Substitutions in a Minibinder Directed at a RelE/ParE Family Toxin

The target was a type II toxin-antitoxin system RelE/ParE family toxin from Xanthomonadaceae.

Target sequence: MTALEFHPEALAEFESAVRHYEQQQTGLGGRFATAVEAAITSVLDAPLTWPILERDVRRRLTRVFPYAILYSVESETILVLAIMHCHQKPGYWLSRAGA

Starting binder sequence: QQEDEEEEEEEELVLLYILRFMRFLIKLYKKKLKSFKEWEKENGGDDEDDRKKYKRLQKRVWREMKEQKKLLKKLIREKKKKKQ

All structures and binding outcomes described here were predicted computationally, and none was measured.

The F21W+Y29E design was compared with the starting binder, the current lead, and its predicted binding was worse. No reliable pose emerged. On the binder's first helix, F21 had rested against target F6, F14, V36, E37 and I40, while Y29 had only grazed target A3 and L4. Tryptophan may have been too bulky for that largely hydrophobic site, although the glutamate could also have contributed.

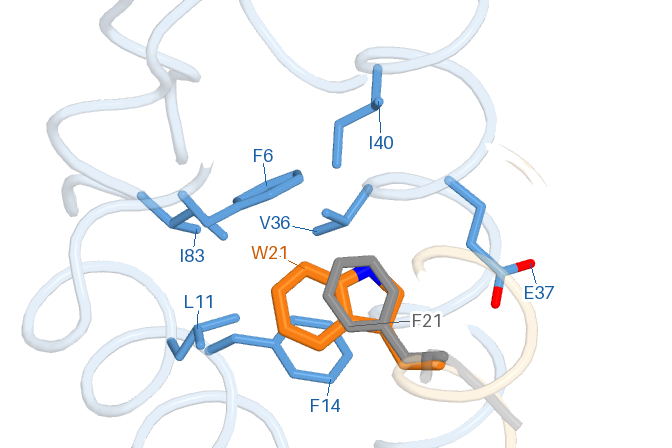
F21W near target F6, F14, V36 and I40, with the old side chain gray, the new one orange and target residues blue. Dashes in these pictures mark polar contacts in a single prediction; the discussion ignores those that don't recur across predictions.

With E10K+F21Y in place, the binder appeared in the model to match the current lead, which was retained. Y21 kept most of the phenylalanine's contacts, exchanging target F6 for L11, so the site seemed to tolerate a ring of similar size. K10 lay against target E22 and hydrogen-bonded to the backbone of Q23, the residue E10 had touched.

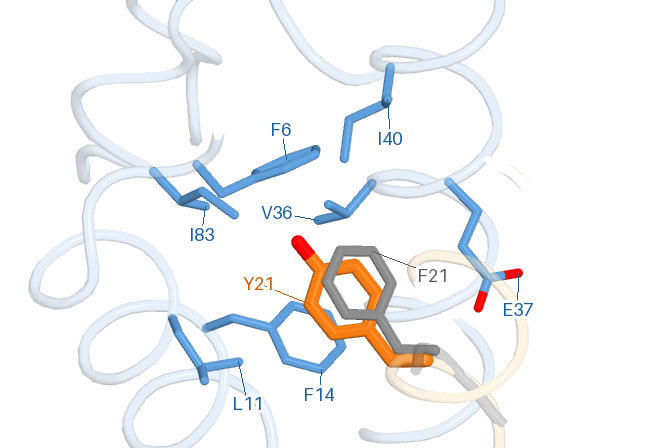
F21Y among target F6, L11, F14, V36, E37 and I40.

Following Y17N+F21A+F24M, the target was predicted to be bound less well than by the current lead, and the binder could not be placed with confidence. Y17 had covered target V18, G29 and G30, and F24 had covered target E37 and I40. Removing these rings along with F21 probably stripped too much nonpolar surface from the first helix.

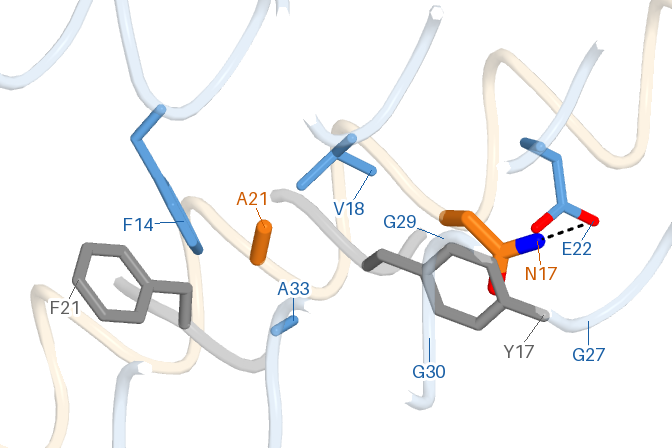
F21A and Y17N with target F14, V18, G29, G30 and A33.

Once Y17L+R20W+L57R was introduced, the modelled interaction weakened and its geometry became uncertain. Binder R20 had formed a salt bridge with target E37 and hydrogen bonds to T34 and the G30 backbone, a network tryptophan could not reproduce. That loss was a plausible cause, but the ring at binder position 17 and the marginally engaged L57 were replaced too.

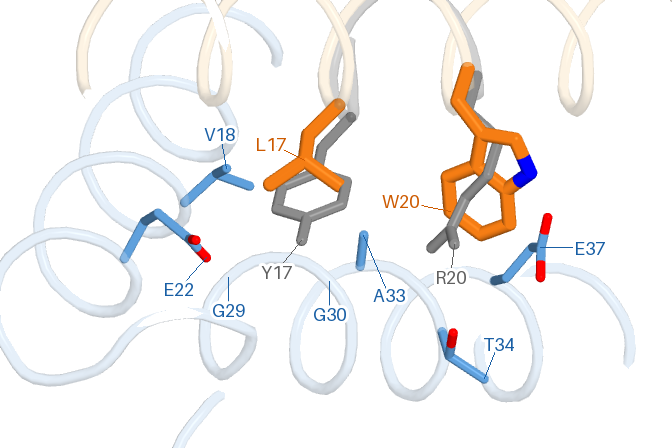
Y17L and R20W with target V18, G30, T34 and E37.

Predicted binding after V14I+Y17T+K53I was stronger, and this design became the current lead. I14 retained target R19 and E22 but lost V18, while T17 kept V18 and released G29 and G30. Position 53, on the second helix, made no stable contact before or after. The contacts did not explain the gain, but the tyrosine was evidently dispensable.

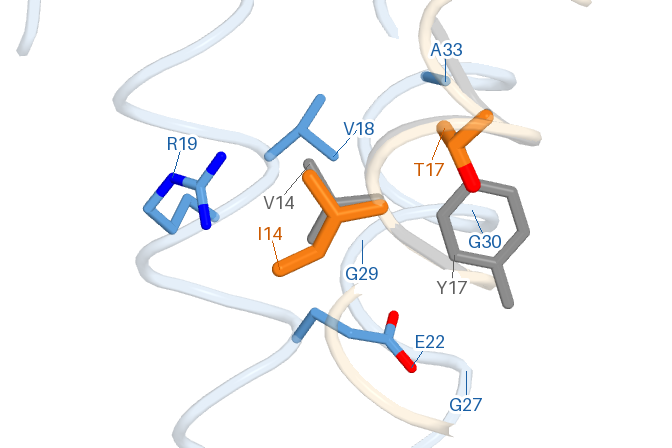
Y17T and V14I beside target V18, R19, E22, G29 and G30.

The E11P+R63K design was set against the current lead, and its computed binding was judged worse. Proline removed the salt bridge between binder E11 and target R19 and, lacking a backbone amide hydrogen, may also have disturbed the helix. Neither residue at binder position 63 engaged the target consistently, making E11P the likelier cause.

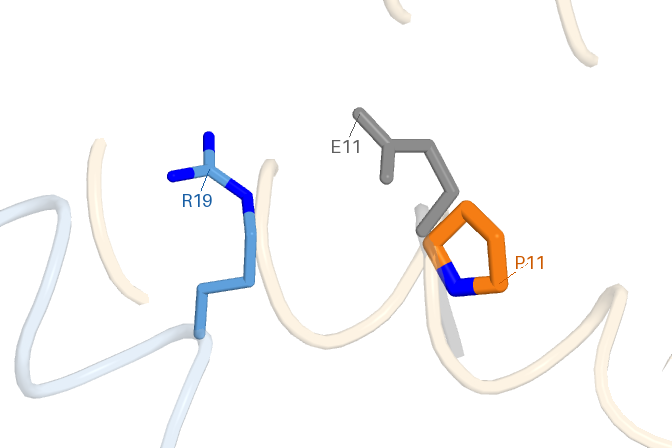
E11P opposite target R19.

With F21A+F24H in place, the binder was predicted to fall far short of the current lead, and no dependable pose was found. Both phenylalanines had lain against target E37 and I40. Alanine would leave the F21 site mostly empty, and histidine would put a polar ring beside the target isoleucine, so either could have undermined the packing.

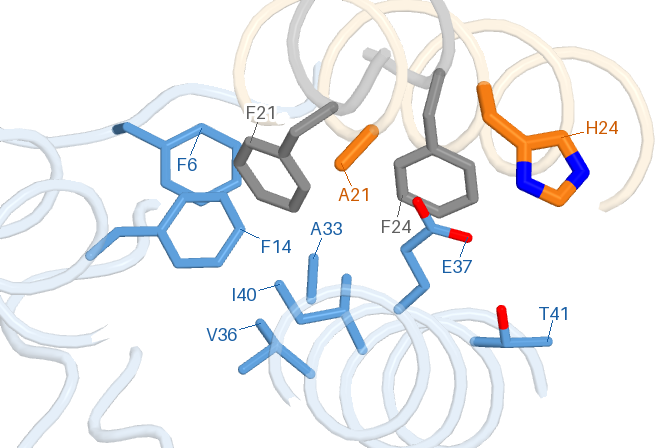
F21A and F24H with target F6, F14, V36, E37 and I40.

Following R20L+R60Q, the target was expected to be bound far more weakly than by the current lead, with no well-defined complex. Leucine could not maintain the polar bonds of R20 to target G30, T34 and E37, and neutral glutamine could not keep the salt bridge from R60 to target E5. This design alone could not distinguish the two losses.

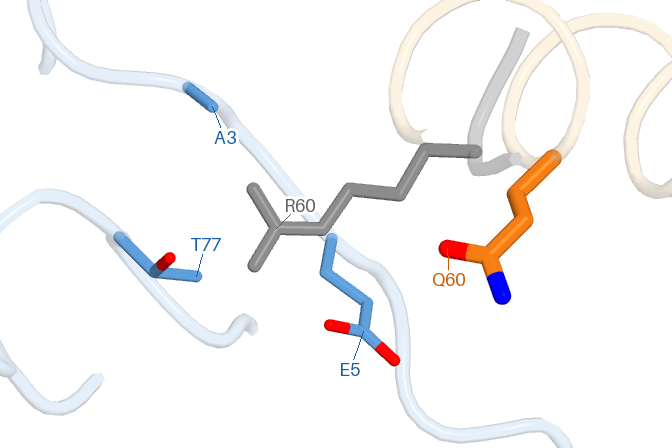
R60Q near target A3, E5 and T77, with the variant laid onto the earlier design's pose.

Once T17A+Y29F was introduced, the predicted interaction weakened sharply and the binder's placement was unresolved. In the current lead, T17 touched target V18, and Y29 lay against target L4 while hydrogen-bonding to the backbone of L4 and E5. Loss of the tyrosine hydroxyl, reduced packing at position 17, or both may have been responsible.

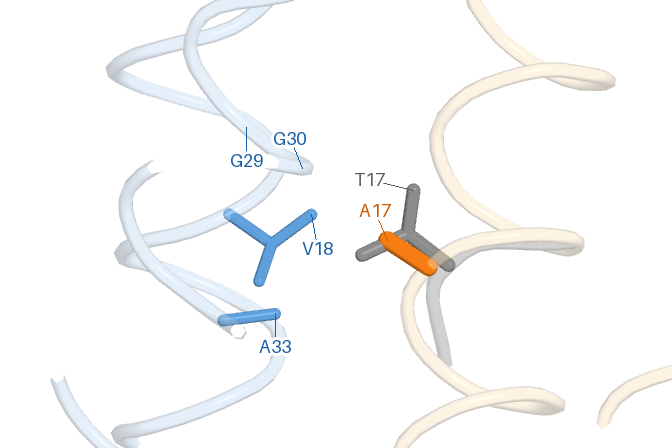
T17A near target V18, G29, G30 and A33.

Computed binding after I53M+L57F was about the same, so the current lead stood. M53 reached target A3, E5 and T77, where isoleucine had made no lasting contact. F57 met target L4, E5 and F6, where leucine had only brushed A3. Binder Y29, however, lost its hydrogen bond to the target L4 backbone, which may have offset the added packing.

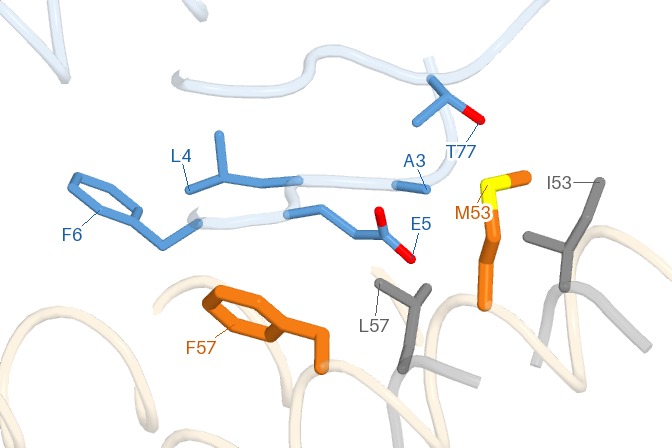
L57F and I53M along target A3, L4, E5, F6 and T77, with the old binder laid onto the new pose.

The E10T+K32T design was compared with the current lead, and its predicted binding was judged equivalent, so it was not adopted. T10 touched target E22 and Q23 just as glutamate had. T32 only skimmed target M1 and T2, whereas lysine had rested on T2. Neither position seemed to require a long, charged side chain.

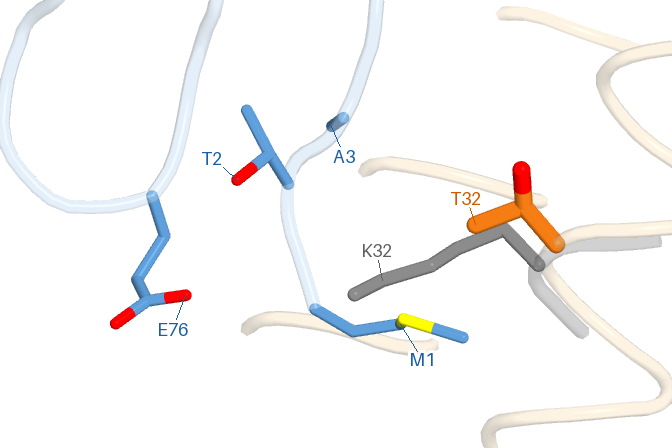
K32T near target M1, T2, A3 and E76.

With F21M+F24H+L28H in place, the binder appeared in the prediction to underperform the current lead by a wide margin, without a credible pose. L28 had extended the hydrophobic stripe of F21 and F24 to target L44. A flexible methionine and two polar histidines were probably a poor match for this surface, although their separate effects were unknown.

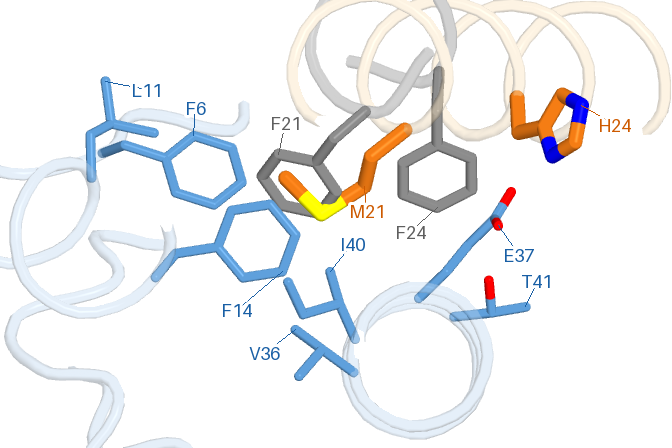
F21M and F24H with target F6, F14, V36, E37 and I40.

Following E10T+D50R, the target was predicted to be bound better, and this design became the current lead. T10 again preserved the contacts with target E22 and Q23. On the second helix, D50 had made no persistent contact, whereas R50 lay against target E76 and formed a salt bridge with it. Since E10T had appeared in a neutral design, this charge pairing was the likelier source of the gain.

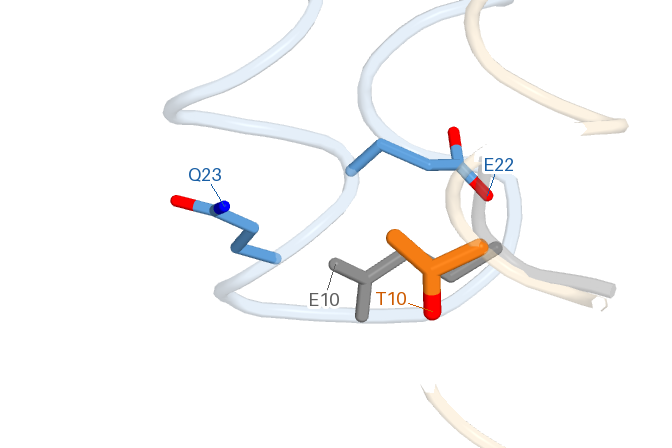
E10T beside target E22 and Q23.

Once I14L+L25E+F36A was introduced, the modelled interaction weakened greatly, and no convincing arrangement remained. I14 had contacted target R19 and E22, L25 had contacted target F6, and F36 had contacted target M1. Placing a carboxylate against a phenylalanine was a plausible penalty, but it could not be separated from the reshaping of I14 or the truncation of F36.

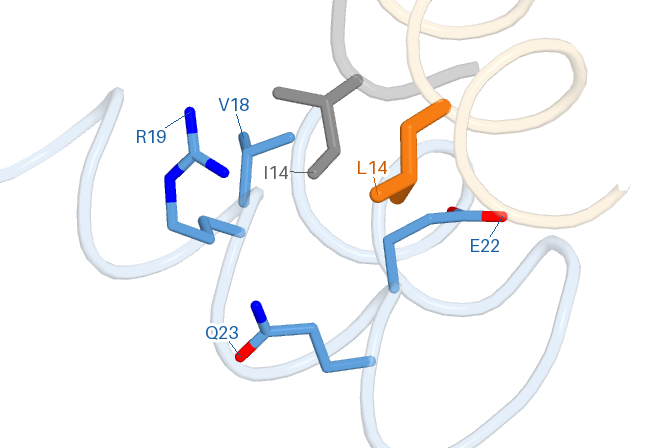
I14L near target V18, R19, E22 and Q23, with the variant laid onto the earlier design's pose.

Predicted binding after I18L+L28I+K32T was stronger, and all three substitutions passed into the current lead. L18 added target F14 and V18 to the existing contact with E15, and I28 added target L4 to L44. T32 met target A3 instead of T2, and binder S35 gained target M1. The isomer exchanges probably improved the fit while preserving hydrophobicity, though neither was tested alone.

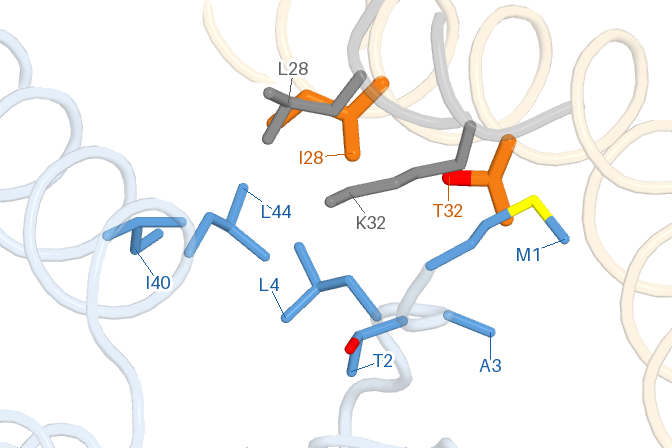
L28I and K32T with target M1, T2, A3, L4, I40 and L44.

The R60Q+E64D design was compared with the current lead, which it replaced because its computed binding was better. R60 had by then been hydrogen-bonding to the target F6 backbone. Q60 bonded to the backbone of both L4 and F6 and lay against E5, consistent with an amide that can donate and accept hydrogen bonds along a strand edge. D64, like E64, scarcely reached target L11. Binder R63 gained target P8 and a bond to the F6 backbone, while binder E67 approached the like-charged target E15. In hindsight, R20L was the likelier liability in R20L+R60Q, although the surrounding sequence had since changed.

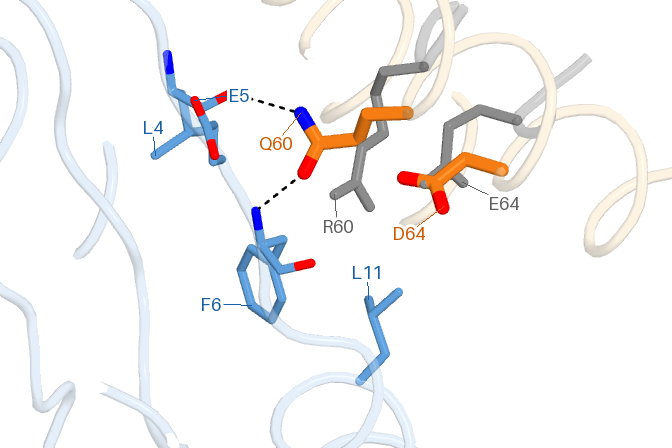
R60Q and E64D with target L4, E5, F6 and L11.

With V61L+L71Y in place, the binder was predicted to outbind the current lead, and both substitutions were kept. Y71 rested against target E15 and hydrogen-bonded to it, whereas leucine had made no regular contact. Position 61 remained unengaged, and binder R63 lost target P8. The tyrosine's reach and hydroxyl offered the most direct explanation, though an indirect effect of L61 remained possible.

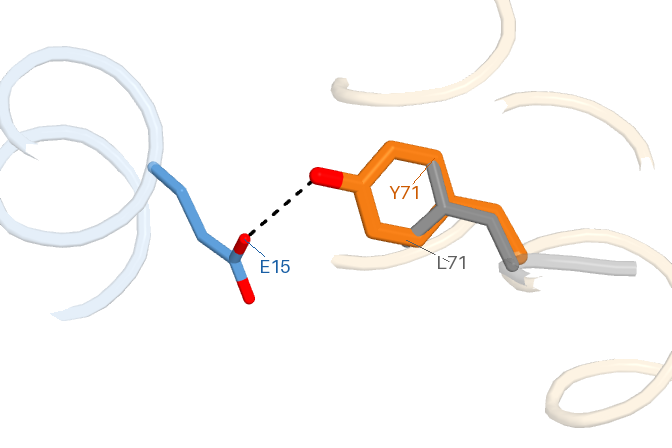
L71Y beside target E15.

This design was the best overall, with a confidently modelled interface and far stronger predicted binding than the starting binder.

Final binder sequence: QQEDEEEEETEELILLTLLRFMRFLIKIYKKTLKSFKEWEKENGGDDEDRRKIYKRLQKQLWRDMKEQKKYLKKLIREKKKKKQ

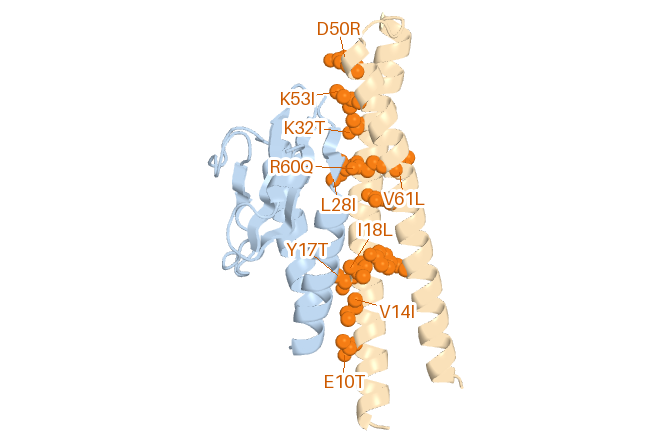
The whole final complex, with the target pale blue, the binder pale orange and side chains that differ from the start as orange spheres.

Taken together, the predictions favored a hydrophobic stripe on the binder's first helix. Phenylalanine at 21, with tyrosine tolerated, covered the site around target F14, V36 and I40, and was flanked by F24 and the aliphatic L18, L25 and I28. Threonine sufficed at binder positions 10, 17 and 32. Around this stripe, the favored designs kept R20 against target T34 and E37, E11 against target R19, and Y29 against target L4. On the second helix, they placed arginine at 50 near target E76, glutamine at 60 along the target strand backbone, and tyrosine at 71 beside target E15.

The predictions disfavored designs that put small, polar or charged residues into the stripe, tryptophan at 21 or proline at 11, and those that replaced R20 or Y29. Because every design combined substitutions, these preferences remained inferences about individual positions.